# A nanobody against a Bacillales spore coat protein, mutation by mutation

A methionine lies among the acidic side chains on one helical face of this Bacillales spore coat protein, the target of our nanobody.

Target sequence: MNDDKKKLEEVLSHSLEVEEDLMRTYLITADNIHDDAELKNRLENFAEGNAKRTDQLMNELKELKDK

Starting nanobody: EVQLVESGGGLVQPGGSLRLSCAASGRTLSDFTMAWYRQAPGKGRELVAGINSAGDTKYADSVKGRFTISRDNAKNTLYLQMNSLRPEDTAVYYCAAIPARGYKSLYLSERILLYWGQGTLVTVSS

Here is the predicted structure of the unmutated complex.
């Protein structure tokens, strides 16, 4: 019966990695934009959303492992 | 485009204090989230402290109450005040930064930090 908990941990851990990869990608891309302030700002906002979700995913993983 | 240079490391006795500086050039740090990381011999890097653009801070449990992260935007410099130093604080200390605005969470991983300094060695030994 621990299989469901282990599967959930794997999904949450993978989701965390995806959010971190997107965050890094958006920040690197935005940092290299010099001639489109609107797109630069939009990508920075996307990365802030990724950071919020990574914080939430870390909290969920901590709660799951502490059970 | 951003260069970070740490300074202030050295040899200090247990119980002593040291202040690390991280001078930034190329860009102002007002919109950055910044962190101090450390790497002890034979170990991976670990987060020591972080500070966001709004001034919110977080600390590793191992340094809470002993270390203080701060930033002086006029000098474009990040600081780490280290008090009550212990031998286990011996490490190379790195300054790191990421552009991040508006979000108050201080989720920081080695994976997402964009700019890194070269490090400054802190040795705590009798």
């Amino acid at each position: 019966m621990n299989d469901d908990k282990k599967k959930l941990e794997e999904v949450l851990s993978h989701s965390l990695e995806v959010e971190e990869d997107l965050m890094r990608t958006y920040l690197i891309t935005a940092d290299n934009i010099h001639d489109d302030a609107e797109l630069k700002n939009r990508l920075e906002n996307f990365a802030e959303g990724n950071a919020k979700r990574t914080d939430q995913l870390m909290n969920e993983l901590k709660e799951l492992k502490d059970k | 485009e951003v260069q970070l240079v740490e300074s202030g490391g050295g040899l200090v006795q247990p119980g002593g204090s040291l202040r690390l500086s991280c001078a930034a050039s190329g860009r102002t740090l007002s919109d950055f989230t910044m962190a101090w990381y450390r790497q002890a011999p034979g170990k991976g890097r670990e987060l020591v402290a972080g500070i966001n653009s709004a001034g919110d801070t977080k600390y590793a449990d191992s340094v809470k109450g002993r270390f203080t992260i701060s930033r002086d935007n006029a000098k474009n410099t990040l600081y780490l005040q280290m008090n009550s130093l212990r031998p286990e604080d011996t490490a190379v200390y790195y300054c790191a930064a990421i552009p991040a605005r508006g979000y108050k969470s201080l989720y920081l991983s080695e994976r997402i930090l964009l700019y890194w300094g070269q490090g400054t060695l802190v040795t705590v030994s009798s």

All structures and binding effects here are computed predictions, with no laboratory measurement behind them. Numbering runs sequentially along each chain rather than following an antibody scheme.

That methionine is the target's Met23. The nanobody approaches mainly through its CDR3 loop, which includes positions 98 to 115, while Arg27 in CDR1 forms a salt bridge with target Asp31. Each round mutates the best design so far, and only improvements carry forward.

## Round 1: Tyr107Leu/Leu114Ile/Tyr115Leu

Predicted binding stays about the same. Removing the tyrosines costs hydrogen bonds to target Glu20 and Asp31, but Leu107 reaches target Met23 and Ile114 reaches Arg24, perhaps compensating.

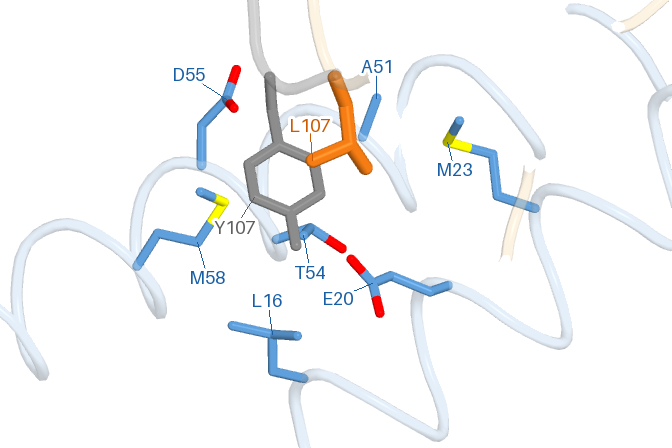
Tyr107Leu near target Glu20, Met23 and Met58, with the old side chain gray, the new one orange and target residues blue. These views use one predicted model apiece and draw its polar contacts as dashes; the text goes by what most predictions agree on, which may be fewer bonds.

## Round 2: Arg101Lys/Tyr107Ser

The modelled interaction holds steady. Lys101 loses arginine's links to target Asn41 and Glu44. Little Ser107 leaves target Glu20, Thr54 and Met58, instead touching Ala51 and hydrogen bonding to Asp55.

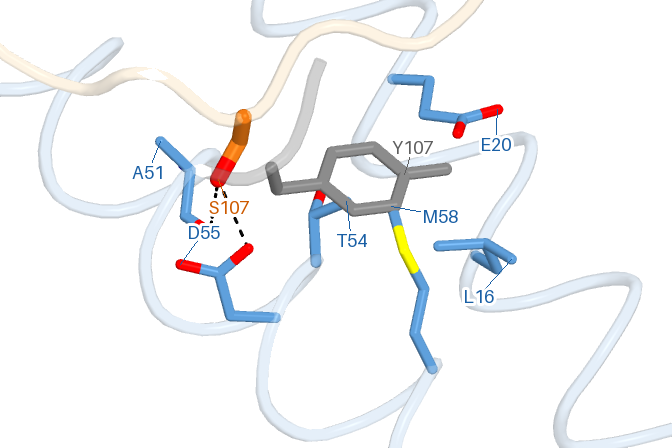
Tyr107Ser beside target Glu20, Ala51 and Asp55.

## Round 3: Tyr107Phe

This is a comparable predicted binder. Without its hydroxyl, the ring cannot hydrogen bond to target Glu20, but it still rests against Thr54 and Met58 and adds Met23. The hydroxyl appears dispensable here.

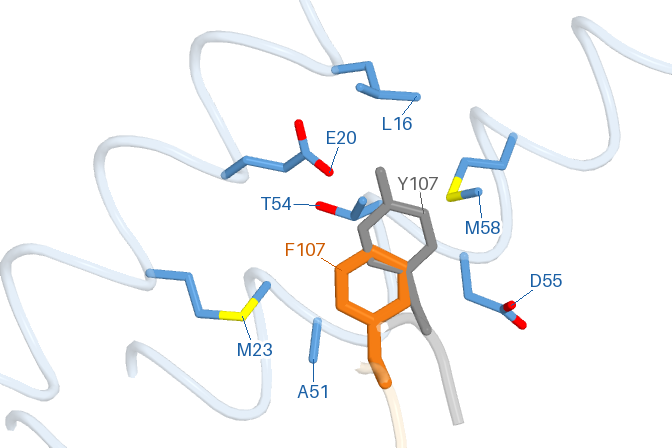
Tyr107Phe among target Glu20, Met23, Thr54 and Met58.

## Round 4: Gly102Ala

Little changes in predicted binding. Glycine only grazed target Glu48, whereas alanine hydrogen bonds to target Glu44 through its backbone. Meanwhile, binder Ile112 loses touch with target Glu20.

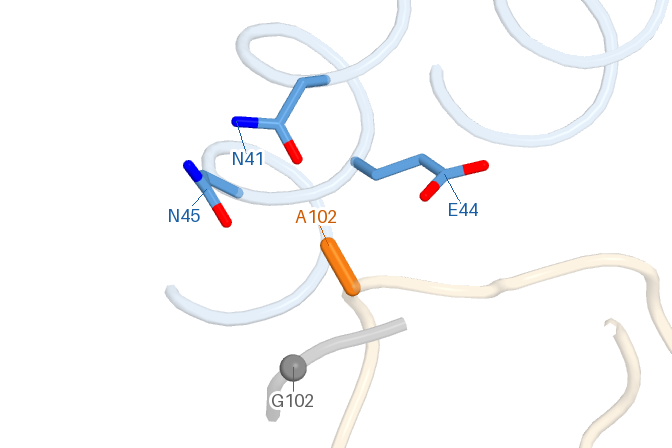
Gly102Ala near target Asn41, Glu44 and Asn45, with the old binder laid onto the new pose.

## Round 5: Tyr103Phe/Ser105Asp/Ile112Met

The modelled interaction is about as strong as before, although the pose shifts. Asp105 gives up serine's hydrogen bond to target Asp55 and brings a negative charge near Glu48. Phe103 lets go of target Ala51 while Met112 picks it up, so gains and losses may cancel.

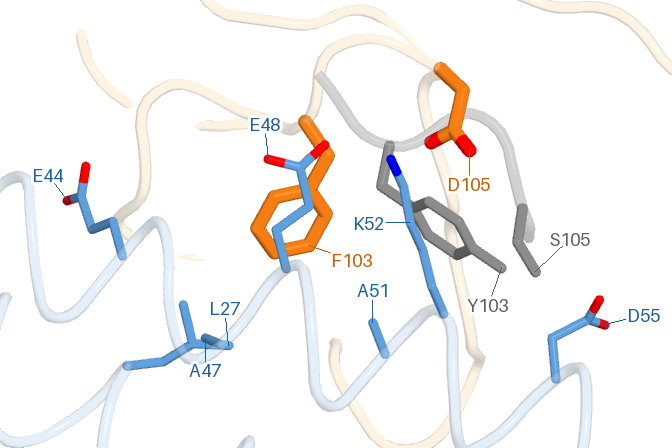
Tyr103Phe and Ser105Asp facing target Glu48, Ala51 and Asp55.

## Round 6: Tyr107Met

The modelled interaction gets stronger, making this the best design so far. Met107 forgoes the hydrogen bond to target Glu20, keeps Thr54 and Met58, and adds Met23, Ala51 and Asp55. Leucine and phenylalanine also reached Met23, so the advantage in this version of the loop may come from methionine's flexible chain covering more of the patch.

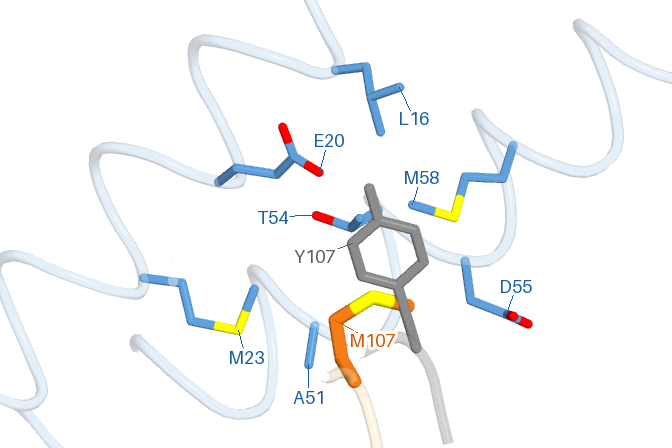
Tyr107Met among target Met23, Ala51, Thr54, Asp55 and Met58.

## Round 7: Tyr103Met/Leu113Met

The pair gives a far better predicted binder, and both mutations carry forward. Met103 retains tyrosine's contacts with target Leu27, Ala47 and Glu48 while dropping Met23 and Ala51. Position 113 only brushes target Arg24, before and after.

Nearby, binder Arg101 settles against target Lys40 and gains a salt bridge with Glu44. A slimmer residue at 103 may let the loop sit better, but neither mutation is tested alone.

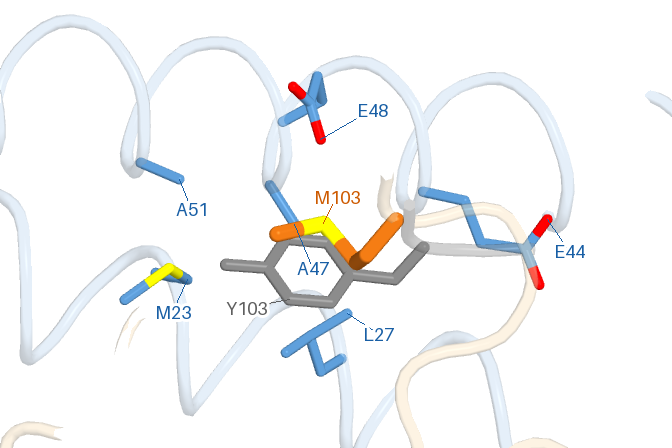
Tyr103Met beside target Leu27, Ala47 and Glu48.

## Round 8: Ser105Gly/Leu114Glu

The modelled interaction gets weaker. Gly105 loses serine's hydrogen bonds to target Glu48, and Glu114 sets a charge against target Ile28, where leucine offered a hydrophobic match. Either change could be responsible.

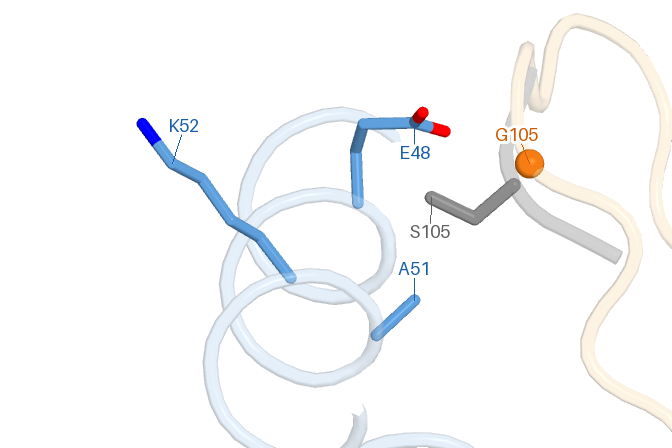
Ser105Gly near target Glu48, Ala51 and Lys52.

## Round 9: Met107Tyr

Predicted binding is essentially unchanged, so Met107 stays. Tyrosine recovers the hydrogen bond to target Glu20 and gives up Ala51. Methionine's earlier advantage apparently depends on the surrounding loop.

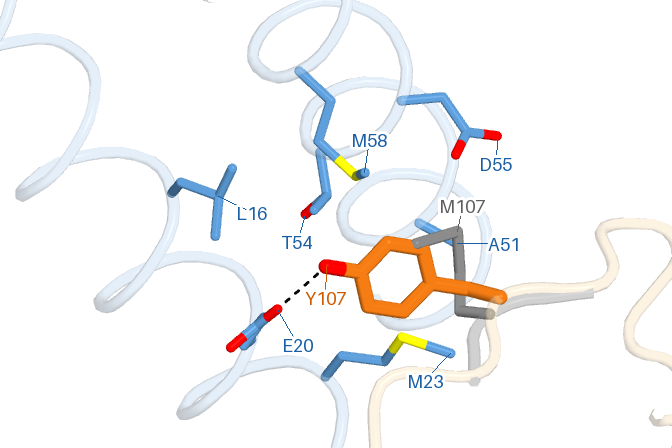
Met107Tyr among target Glu20, Met23, Thr54 and Met58.

## Round 10: Gly102Arg

This variant roughly ties in predicted binding and is set aside. Where glycine had no lasting contact, arginine makes a salt bridge with target Glu44 and hydrogen bonds to Asn45 and the backbone of Asn41. Contacts lost elsewhere, with target Glu20, Arg24 and Met58, may offset these.

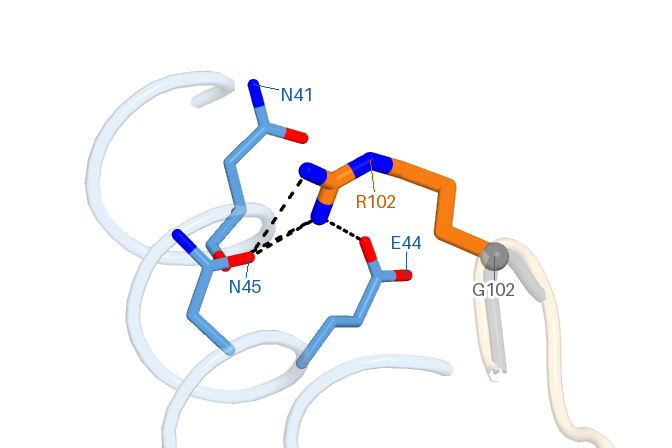
Gly102Arg facing target Asn41, Glu44 and Asn45.

## Round 11: Arg101Tyr/Ser109Gly

The result is a poorer predicted binder. Tyr101 trades the salt bridge with target Glu44 for a hydrogen bond to Asp31, while Gly109 loses serine's hydrogen bond to target Glu20. Taking polar partners from these glutamates plausibly explains the drop.

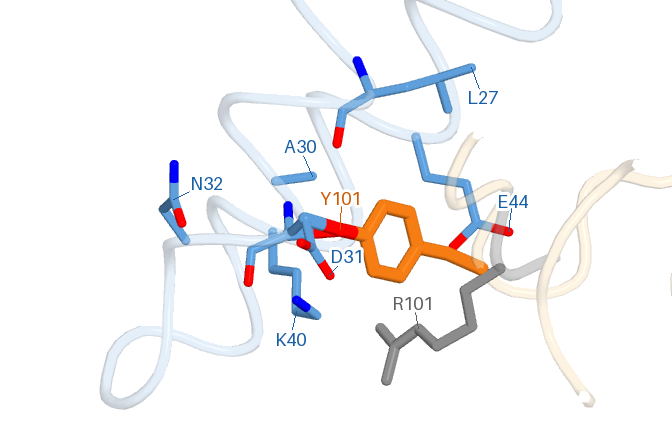
Arg101Tyr near target Asp31, Lys40 and Glu44.

## Round 12: Pro99Lys

The modelled interaction becomes much weaker. Lysine keeps proline's contact with target Asp31 and even adds a salt bridge, but binder Met107 leaves target Met58, and Ile112 loses its backbone hydrogen bond to target Arg24. These distant losses suggest that lysine disturbs how the loop sits.

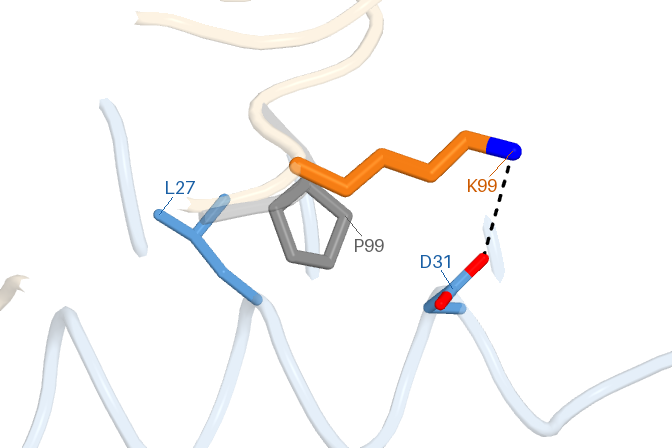
Pro99Lys beside target Leu27 and Asp31.

## Round 13: Lys104Phe

Predicted binding falls sharply. Lysine held target Glu48 through a backbone hydrogen bond, whereas phenylalanine lies across Met23, Leu27, Ala47, Glu48 and Ala51. Binder Met103 loses target Leu27 and Ala47, suggesting that the neighbours compete for one patch.

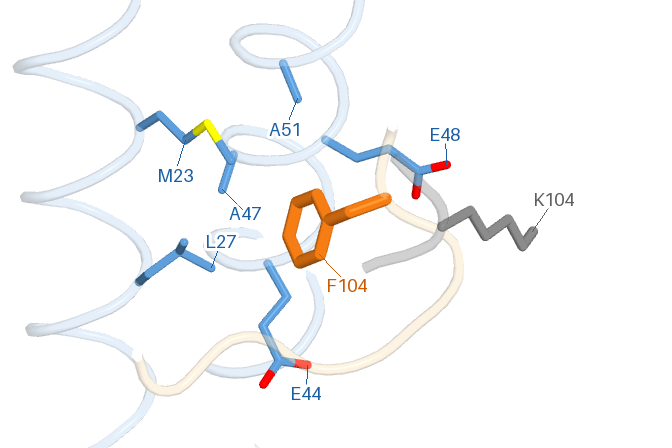
Lys104Phe among target Met23, Leu27, Ala47 and Glu48.

## Round 14: Pro99Tyr

The modelled interaction hardly changes, and proline stays. Tyrosine maintains contact with target Asp31, adds Ala30 and hydrogen bonds to Glu44, while binder Met103 loses target Glu48. Proline's rigidity therefore seems unnecessary, and its loss alone is unlikely to explain the lysine result.

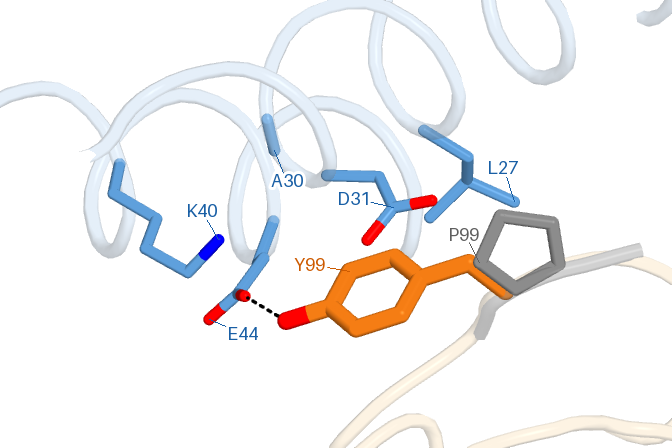
Pro99Tyr near target Ala30, Asp31 and Glu44.

## Round 15: Thr33Leu/Gly102Arg/Met107Tyr

Together these make a better predicted binder, which becomes the best design so far. Arg102 again engages target Asn41, Glu44 and Asn45. Tyr107 hydrogen bonds to target Glu20 while keeping Ala51, Thr54 and Met58, and binder Met103 takes over its contact with target Met23.

Binder position 33, in CDR1, has no stable target contact before or after. Since the other mutations were each neutral alone, the gain could reflect their combination or an indirect effect of Leu33. The contacts do not settle which.

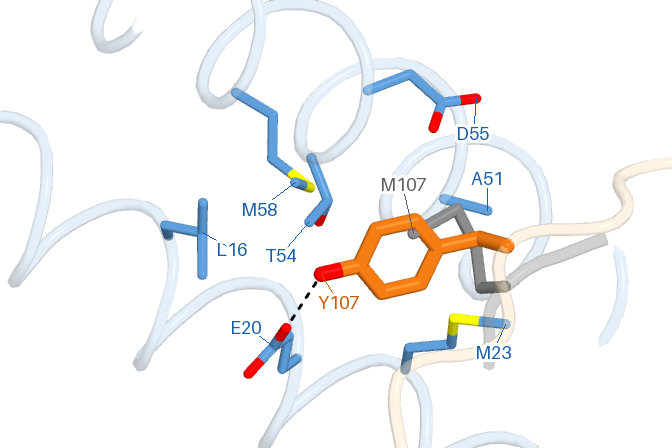
Met107Tyr beside target Glu20, Ala51, Thr54 and Met58.

## Round 16: Arg27Gln/Ala100Leu/Ile112Met

The modelled interaction weakens greatly. Binder Gln27 reduces the salt bridge with target Asp31 to a hydrogen bond. Bulkier Leu100 extends beyond target Leu27 to Met23, and Met112 loses target Glu20. Binder Pro99 and Arg101 also shed contacts. Lost charge pairing or crowding could be responsible, but no mutation is isolated.

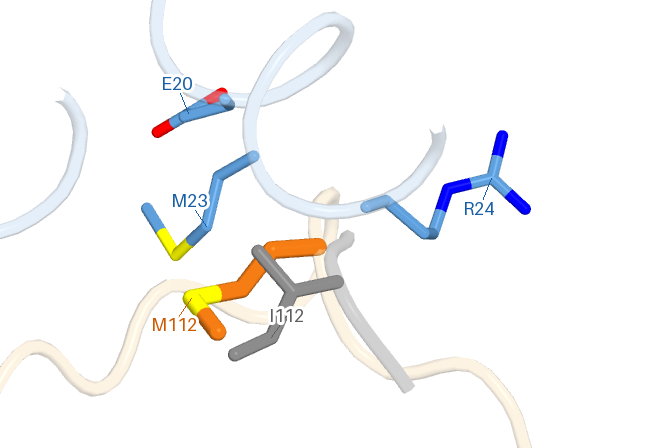
Ile112Met near target Glu20, Met23 and Arg24.

## The best design: Thr33Leu/Gly102Arg/Tyr103Met/Leu113Met

The round 15 design is the best overall and a far better predicted binder than the start. Position 107 has returned to its original tyrosine.

Final nanobody: EVQLVESGGGLVQPGGSLRLSCAASGRTLSDFLMAWYRQAPGKGRELVAGINSAGDTKYADSVKGRFTISRDNAKNTLYLQMNSLRPEDTAVYYCAAIPARRMKSLYLSERIMLYWGQGTLVTVSS

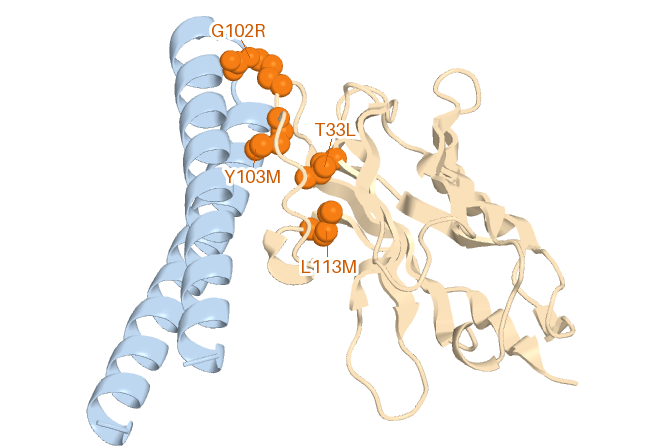
The final complex, with the target pale blue, the binder pale orange and side chains that differ from the start as orange spheres.

## What this target wants from a binder

The predictions favor a hydrophobic centre bordered by partners for the target's acids. In the centre, binder Ile98, Ala100, Met103, Ile112 and Leu114 cover target Met23, Leu27, Ile28 and Ala47. Methionine at 103 belongs to the pair of mutations with the largest predicted gain. Binder position 107 is tolerant, with methionine or tyrosine covering target Thr54 and Met58 in the leading designs.

Around the edge, the favored design uses arginines at 27, 101, 102 and 111 to meet target Asp31, Glu44, Glu20 and Asp21. Binder Ser109 hydrogen bonds to target Glu20, and the backbone at 104 and 105 holds target Glu48.

The predictions argue against lysine at binder position 99 and phenylalanine at 104. Less certainly, because the mutations came in groups, they disfavor glycine at 105 or 109, glutamate at 114, tyrosine at 101, and losing Arg27 while changing Ala100 and Ile112 to longer side chains. A new contact seems most useful when the rest of the loop can keep its own.